Notes on a Minibinder for a HEPN Domain-Containing Protein

The target is a HEPN domain-containing protein from Alphaproteobacteria.

Target sequence: MEKGPSDQDISTRRSTTPPGLIETRTPSYPGTEASVGTVMTLADAYWDAAHRLLPQIEKGRSVSSTPARLCAIQSIETYLNAFLLFHSVDRKQVRGLQHDLAERTRLAVEKGLSLRRRTAEHLVRLSDQRDYLMVRYGPEQLSDLSEINRMFATLKEIAEKVRAAIFEQPYDRSDRRFRVYW

Starting binder sequence: SEEAREAQRERAMKEVDRLIKEVQADPSPANIARVKRENEKLKEKVRNDPDLVIELSRKMNITLRSL

This is the structural model for those sequences.
């Protein structure tokens, strides 16, 4: 691992061997150079994971829902990131939101994302109630989580509307050709 | 390889442009359905480049809306 001037990390492209090792190095923090397309692919991966985990939820065992909820929340956040990047919000600003889902939602609505009132209110509640932290660290607070059906309804609306805006078409998650990306 | 990716992009953009010209010349429901299917096949061929998939989708759908 070189600690010298950054020019060594950037200028090593002069190698005569196949440049695969050089091209696989990332010179900056994750997400700094992510394209809208690759962020959409990441959001879709979390969407898929959330839906694969949904049947594993057990009535009477609230902790069984937390992996699905974590993936759903991350998918929502990542779709909103793609939407903001598509609408030219600065990459550093998007990164600076961290997990502030309420502010992320406000910016997305400002940029033209049309959300049902119930969905917008749910996103604010997820942020205010810190559902993101509860599913990771707060097993004693799981009774405070919103309904799982509300979570997935919000995810469905976000995924469909963000995809429609970016692709100019409705998103159909049942399409097996799309699932090859992950 | 970067050269292969750029060649793929160039070929895909030429193909979508061809499909667009065809549907603009004949906007019949049958031809619209045909170019939609062909664009989906094209998007599948280039699924390794999700930004290109977005571009192909947008070009076709914007065109179809304006017919």
């Amino acid at each position: 691992m070189e600690k010298g001037p950054s020019d060594q990390d950037i200028s090593t492209r002069r190698s005569t061997t196949p440049p695969g090792l050089i091209e696989t190095r990332t010179p900056s923090y994750p997400g700094t150079e992510a394209s809208v397309g690759t962020v959409m692919t990441l959001a879709d991966a979390y969407w898929d994971a959330a839906h694969r985990l949904l049947p594993q939820i057990e009535k009477g065992r609230s902790v069984s829902s937390t992996p699905a909820r974590l993936c759903a929340i991350q998918s929502i956040e990542t779709y909103l990131n793609a939407f903001l990047l598509f609408h030219s919000v600065d990459r550093k600003q998007v990164r600076g939101l961290q997990h502030d889902l309420a502010e992320r939602t406000r910016l997305a609505v400002e940029k033209g994302l049309s959300l049902r009132r119930r969905t917008a209110e749910h996103l604010v509640r997820l942020s205010d109630q810190r559902d993101y932290l509860m599913v990771r660290y707060g097993p004693e607070q799981l009774s405070d989580l919103s309904e799982i059906n509300r979570m997935f309804a919000t995810l469905k609306e976000i995924a469909e509307k963000v995809r429609a805006a970016i692709f100019e078409q409705p998103y159909d998650r049942s399409d097996r050709r799309f699932r090859v990306y992950w | 390889s970067e050269e292969a990716r750029e060649a793929q992009r160039e070929r895909a953009m030429k193909e979508v442009d061809r499909l667009i010209k065809e549907v603009q010349a004949d906007p019949s429901p049958a031809n619209i359905a045909r170019v939609k299917r062909e664009n989906e096949k094209l998007k599948e061929k280039v699924r390794n480049d999700p930004d290109l998939v977005i571009e192909l989708s947008r070009k076709m759908n914007i065109t179809l809306r304006s017919l």

Structures and outcomes alike are computed here: each result is a predicted change in binding, not one observed in an experiment.

1. The first variant carries Asp51Thr/Ile62Val, two edits in the binder's helix 3. Its predicted affinity falls far below that of the starting design, which remains the incumbent. In the incumbent, Asp51 hydrogen-bonds to target Ser35 and to the backbone of target Gly37, while Ile62 rests against target Glu168. The variant gives no reliable modelled complex, so its new contacts cannot be read. Threonine lacks aspartate's negative charge, which may matter beside Ser35 and Gly37, but the pair does not show which edit does the harm.

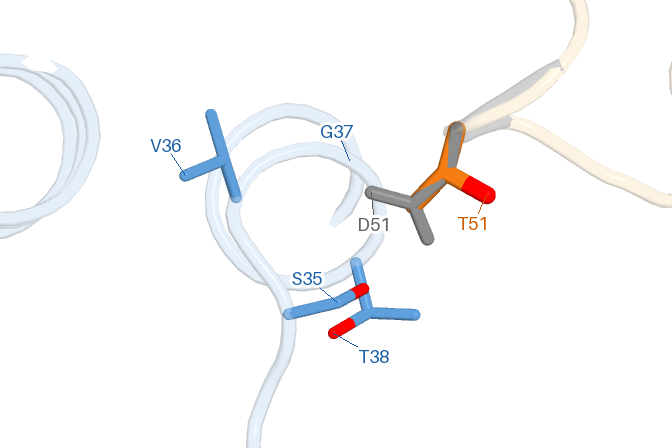
Asp51Thr near target residues Ser35, Val36, Gly37 and Thr38, with the old side chain in gray, the new one in orange and the target in blue. In every panel, a dashed line is a polar contact in that particular model; the text counts only contacts that most of the models share.

2. The next variant makes one edit, Lys36Ala, in helix 2. It is expected to enhance affinity, and it becomes the new incumbent. Lys36 has no lasting contact with the target. Ala36 does little more, coming only marginally close to target Arg177 and Val180. The binder also shifts in its modelled pose, and Leu64 in helix 3 now meets target Phe178. Removing a positive charge near Arg177 may help, though this is an inference.

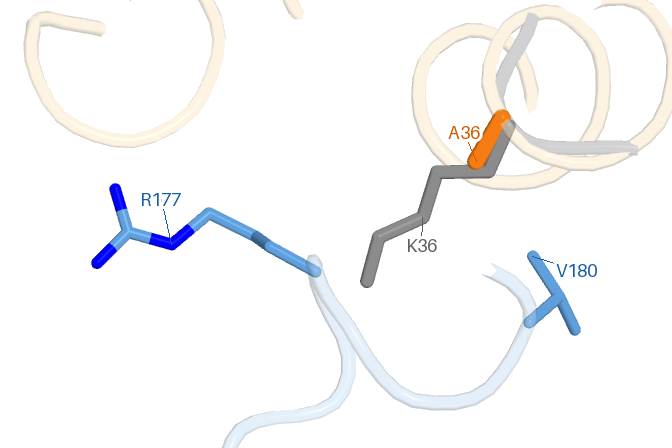
Lys36Ala near target residues Arg177 and Val180.

3. Glu40Gln, also in helix 2, is tried alone. The edit is expected to reduce affinity greatly, so the incumbent stays. Glu40 lies against target Tyr181, and no trustworthy pose comes back for the glutamine version. The two side chains are close in size, but glutamine is neutral, so the lost negative charge is a possible cause. The single contact with Tyr181 does not by itself account for so large a drop.

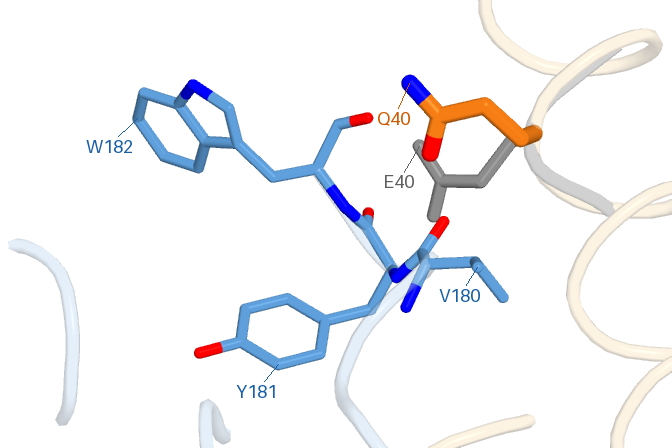
Glu40Gln near target residues Val180, Tyr181 and Trp182.

4. Ser57Ile/Leu64Tyr changes two helix 3 positions. The variant scores far below the incumbent, which is kept. Ser57 touches target Phe167 and hydrogen-bonds to its backbone; Leu64 sits against target Phe178. The model of the variant is too uncertain to show what replaces these contacts. Isoleucine's side chain cannot make serine's hydrogen bond, and tyrosine is bulkier than leucine, so either edit could contribute. The trial does not separate them.

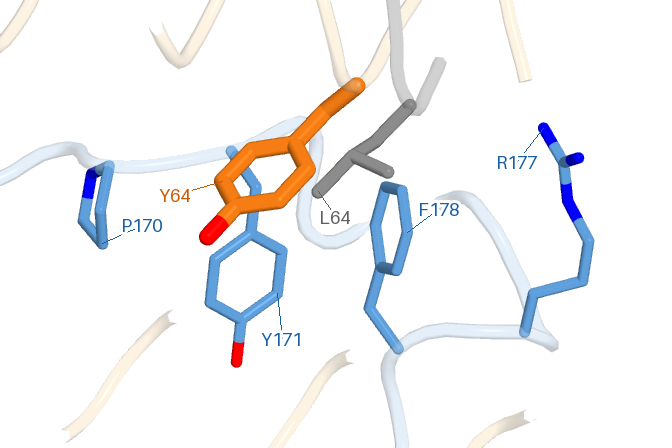
Leu64Tyr near target residues Pro170, Tyr171, Arg177 and Phe178.

5. Arg65Glu is a single edit near the end of helix 3. Predicted affinity decreases sharply, and the incumbent is unchanged. Arg65 packs against target Glu168, forms a salt bridge with it and hydrogen-bonds to its backbone. Glutamate reverses the binder's charge at this point, placing negative near negative. Repulsion is therefore a reasonable inference, although the variant has no dependable pose in which to see it.

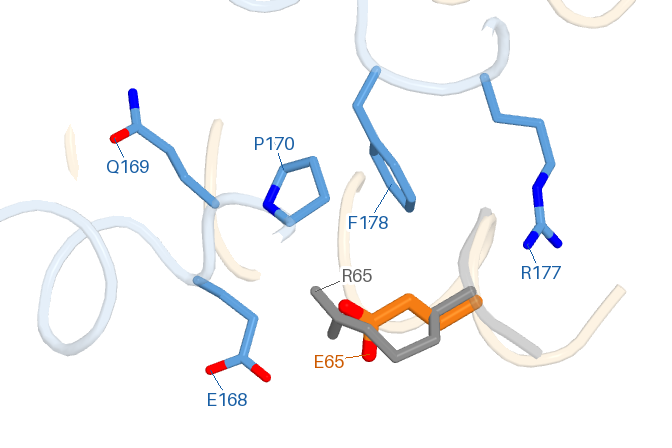
Arg65Glu near target residues Glu168, Gln169, Pro170, Arg177 and Phe178.

6. Ile32Phe/Ile62Glu pairs an edit in helix 2 with one in helix 3. The modelled interface deteriorates badly, and neither edit is carried forward. Before the change, Ile32 packs on target Arg177 and Ile62 on target Glu168; afterwards the placement of the binder is unclear. Glu62 would bring a negative charge towards the negative Glu168, a likely problem. Phe32 is larger than the residue it replaces, and its share of the loss is unknown.

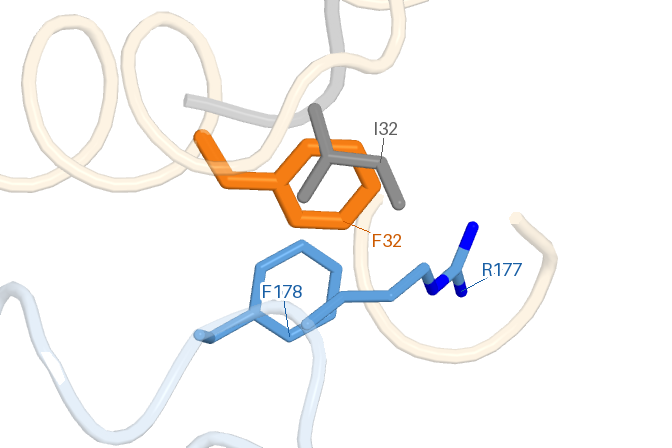
Ile32Phe near target residues Arg177 and Phe178.

7. Arg58Lys/Leu64Glu alters two more helix 3 positions. Predicted affinity falls a long way, leaving the incumbent in place. Arg58 is the binder's busiest residue: it packs on target Phe86, Ile166, Phe167 and Glu168, hydrogen-bonds to the backbones of Ala165 and Ile166, and forms a salt bridge with Glu168. Leu64 touches Phe178. No convincing complex is modelled for the variant. Lysine keeps the positive charge but is smaller than arginine, while Glu64 puts a charge where a hydrophobic side chain met an aromatic one. Either could be costly.

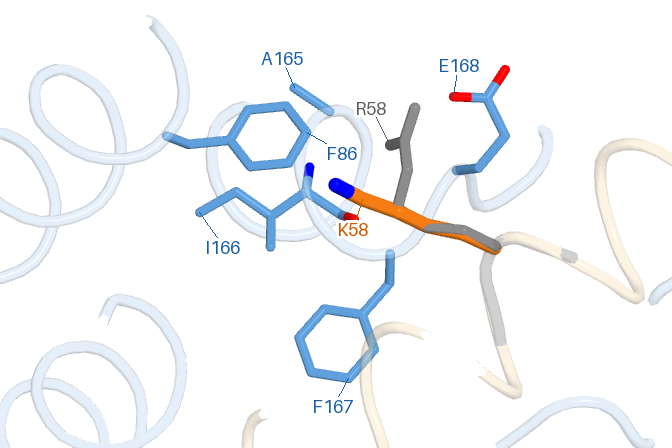
Arg58Lys near target residues Phe86, Ala165, Ile166, Phe167 and Glu168.

8. Glu2Gln/Ile62Lys joins an edit in helix 1 to one in helix 3. The variant scores above the incumbent and replaces it, so both edits are carried forward. Residue 2 has no lasting target contact before or after. Lys62 still packs on target Glu168, as Ile62 did, and its positive charge suits that negative neighbour, which may explain the gain. Leu64, however, loses its contact with Phe178. Because the edits come together, the credit cannot be assigned firmly.

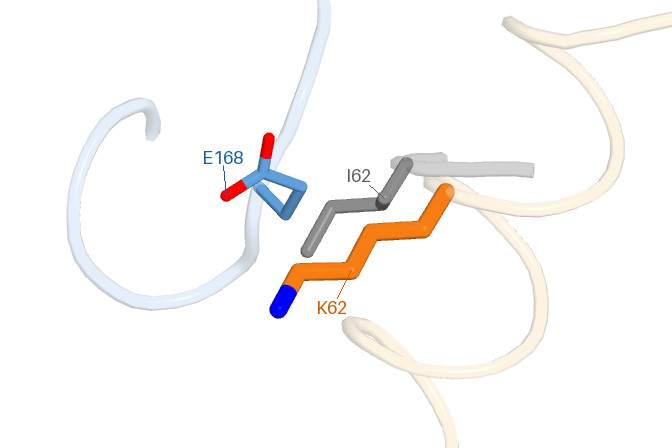
Ile62Lys near target residue Glu168.

9. Ala12Gly/Asn39Leu/Lys43Ala/Leu64Ile spreads four edits over the three helices. Predicted affinity rises, and all four enter the new incumbent. Positions 12, 39 and 43 have no steady target contact in either model. Leu64 had none in the incumbent, but Ile64 packs on target Arg177 and Phe178. The pose shifts as well: Ile32 gains Arg177 and Asn61 gains Phe178, while Pro50 gives up Thr38. The added hydrophobic contact at position 64 may help, but the gain belongs to the set.

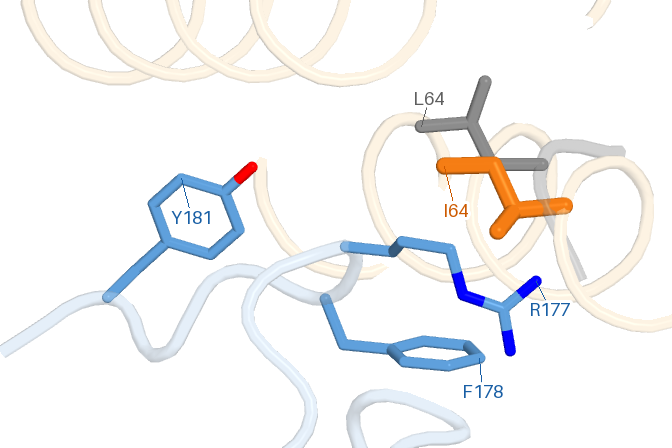
Leu64Ile near target residues Arg177, Phe178 and Tyr181.

10. Glu40Asp/Arg58His edits one residue in helix 2 and one in helix 3. This variant is expected to reduce affinity strongly, and the incumbent stands. Glu40 now forms a salt bridge with target Arg179, and Arg58 keeps its broad set of contacts from Phe86 to Glu168. The variant yields no firm pose. Aspartate retains the charge on a shorter side chain; histidine is smaller than arginine and less reliably charged. Both changes could weaken existing contacts, and the trial cannot rank them.

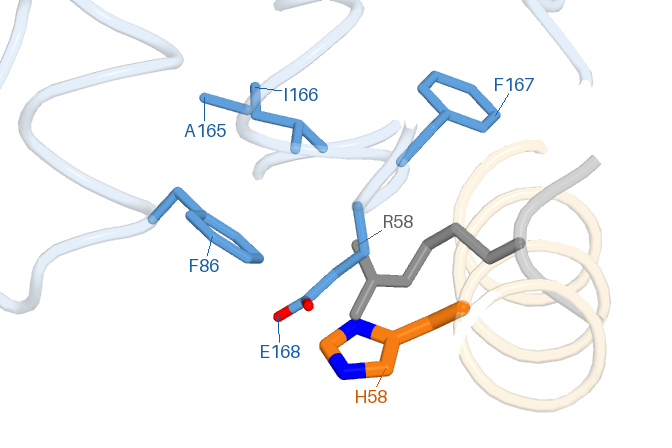
Arg58His near target residues Phe86, Ala165, Ile166, Phe167 and Glu168.

11. Leu39Phe/Arg65Lys combines a helix 2 edit with a helix 3 edit. The modelled interface improves, and the variant becomes the incumbent with both edits retained. Position 39 still has no steady target contact. Lys65 keeps the salt bridge with target Glu168 and the hydrogen bond to its backbone, and also packs on Glu168, Pro170 and Phe178. Asn61 loses Phe178. Lysine preserves the positive charge that Glu168 favors, and the wider contacts at position 65 may account for the gain, though Phe39 is not ruled out.

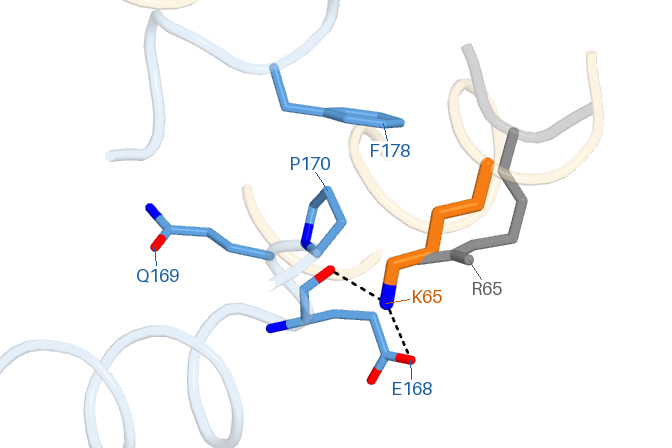
Arg65Lys near target residues Glu168, Gln169, Pro170 and Phe178.

12. Ile54Phe/Ile64Tyr enlarges two hydrophobic side chains in helix 3. Predicted affinity drops steeply, and the incumbent is retained. Ile54 packs on target Val36, Ile166 and Phe167, and Ile64 on Phe178. The variant's pose is not credible enough to reveal new contacts. Both replacements are bulky aromatics, so a poor fit in space suited to isoleucine is a fair inference, but not one that can be pinned on either position.

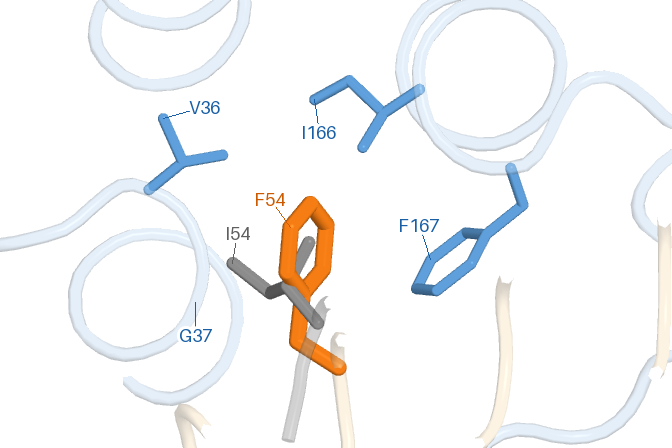
Ile54Phe near target residues Val36, Gly37, Ile166 and Phe167.

13. Ala36Arg/Phe39Lys/Glu40Asp/Asp51Asn makes three edits in helix 2 and one in helix 3. The variant scores far below the incumbent, which does not change. Ala36 packs on target Val180, Glu40 is only marginally near the same residue, Phe39 has no steady contact, and Asp51 holds its hydrogen bonds to Ser35 and the Gly37 backbone. The variant cannot be placed with confidence. Asn51 is close to aspartate in size but uncharged, a plausible weakness among four candidates.

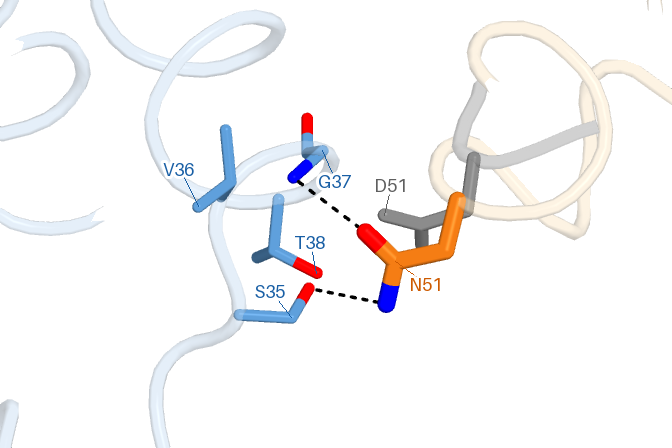
Asp51Asn near target residues Ser35, Val36, Gly37 and Thr38.

14. Ala36Lys/Phe39Leu/Lys62Ile/Lys65Arg returns position 36 to lysine, 39 to leucine, 62 to isoleucine and 65 to arginine. Predicted affinity decreases clearly, though less drastically than in many other variants, and the incumbent stays. Lys36 loses Val180, while Leu39 gains target Trp182. Ile62 still packs on Glu168. Arg65 keeps its salt bridge and packing with Glu168 but loses the backbone hydrogen bond, Pro170 and Phe178; Ile64 also loses Phe178. The lost contacts fit the decline, without isolating one edit.

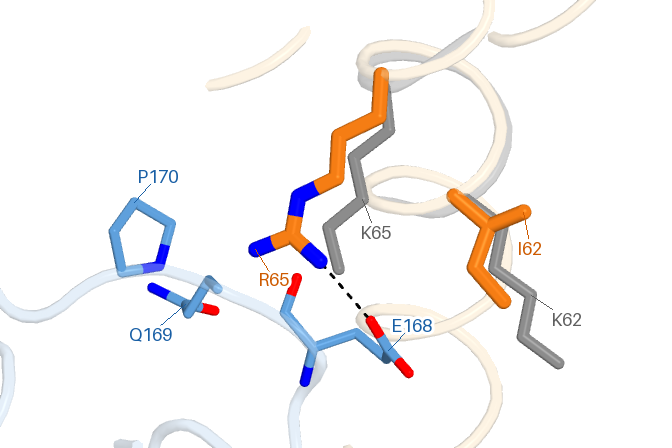
Lys65Arg and Lys62Ile near target residues Glu168, Gln169 and Pro170.

15. Phe39Tyr/Pro50Ser edits helix 2 and the start of helix 3. The variant is expected to reduce affinity greatly, so neither edit is kept. Yet its contacts look richer. Ser50 still packs on target Gly37 and adds hydrogen bonds to the Gly37 backbone and to Thr41; Ser57 gains one to the Phe167 backbone. Tyr39 only grazes Tyr181 and Trp182. These contacts do not explain the loss, a reminder that more hydrogen bonds need not mean a better prediction.

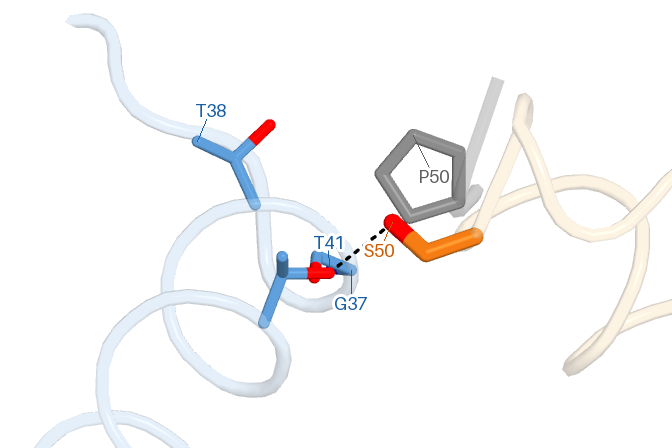
Pro50Ser near target residues Gly37, Thr38 and Thr41.

The overall best design is the variant from paragraph 11, predicted to bind far better than the starting design. It carries Glu2Gln, Ala12Gly, Lys36Ala, Asn39Phe, Lys43Ala, Ile62Lys, Leu64Ile and Arg65Lys.

Final binder sequence: SQEAREAQRERGMKEVDRLIKEVQADPSPANIARVAREFEKLAEKVRNDPDLVIELSRKMNKTIKSL

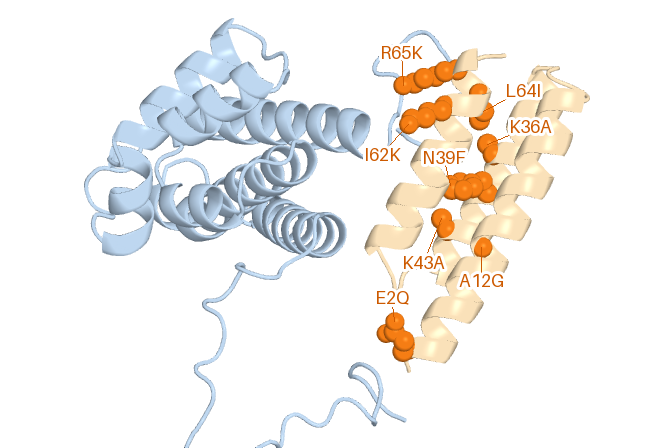
The whole final complex, with the target in pale blue, the binder in pale orange and side chains that differ from the start as orange spheres.

What this target wants from a binder, as far as the predictions go, is a well-matched helix 3 supported by helix 2. They favor keeping Arg58, which reaches target Phe86 and the stretch from Ala165 to Glu168, and Asp51, which serves Ser35 and Gly37; every variant changing either fares far worse, though always with other edits present. Around target Glu168, positive side chains look best: lysine at 62 and 65, with a negative charge at 65 clearly disfavored by a single-edit test. Ile54 and Ile64 offer compact hydrophobic contact with Val36, Ile166, Phe167 and Phe178, and aromatic or charged replacements there appear only in losing combinations. Ser57 and Pro50 are also best left alone, on similarly combined evidence. In helix 2, the predictions favor small Ala36 over lysine and glutamate at 40 over glutamine; aspartate at 40 is doubtful, never having been tested alone. Position 39 remains unsettled, since its edits always came with others.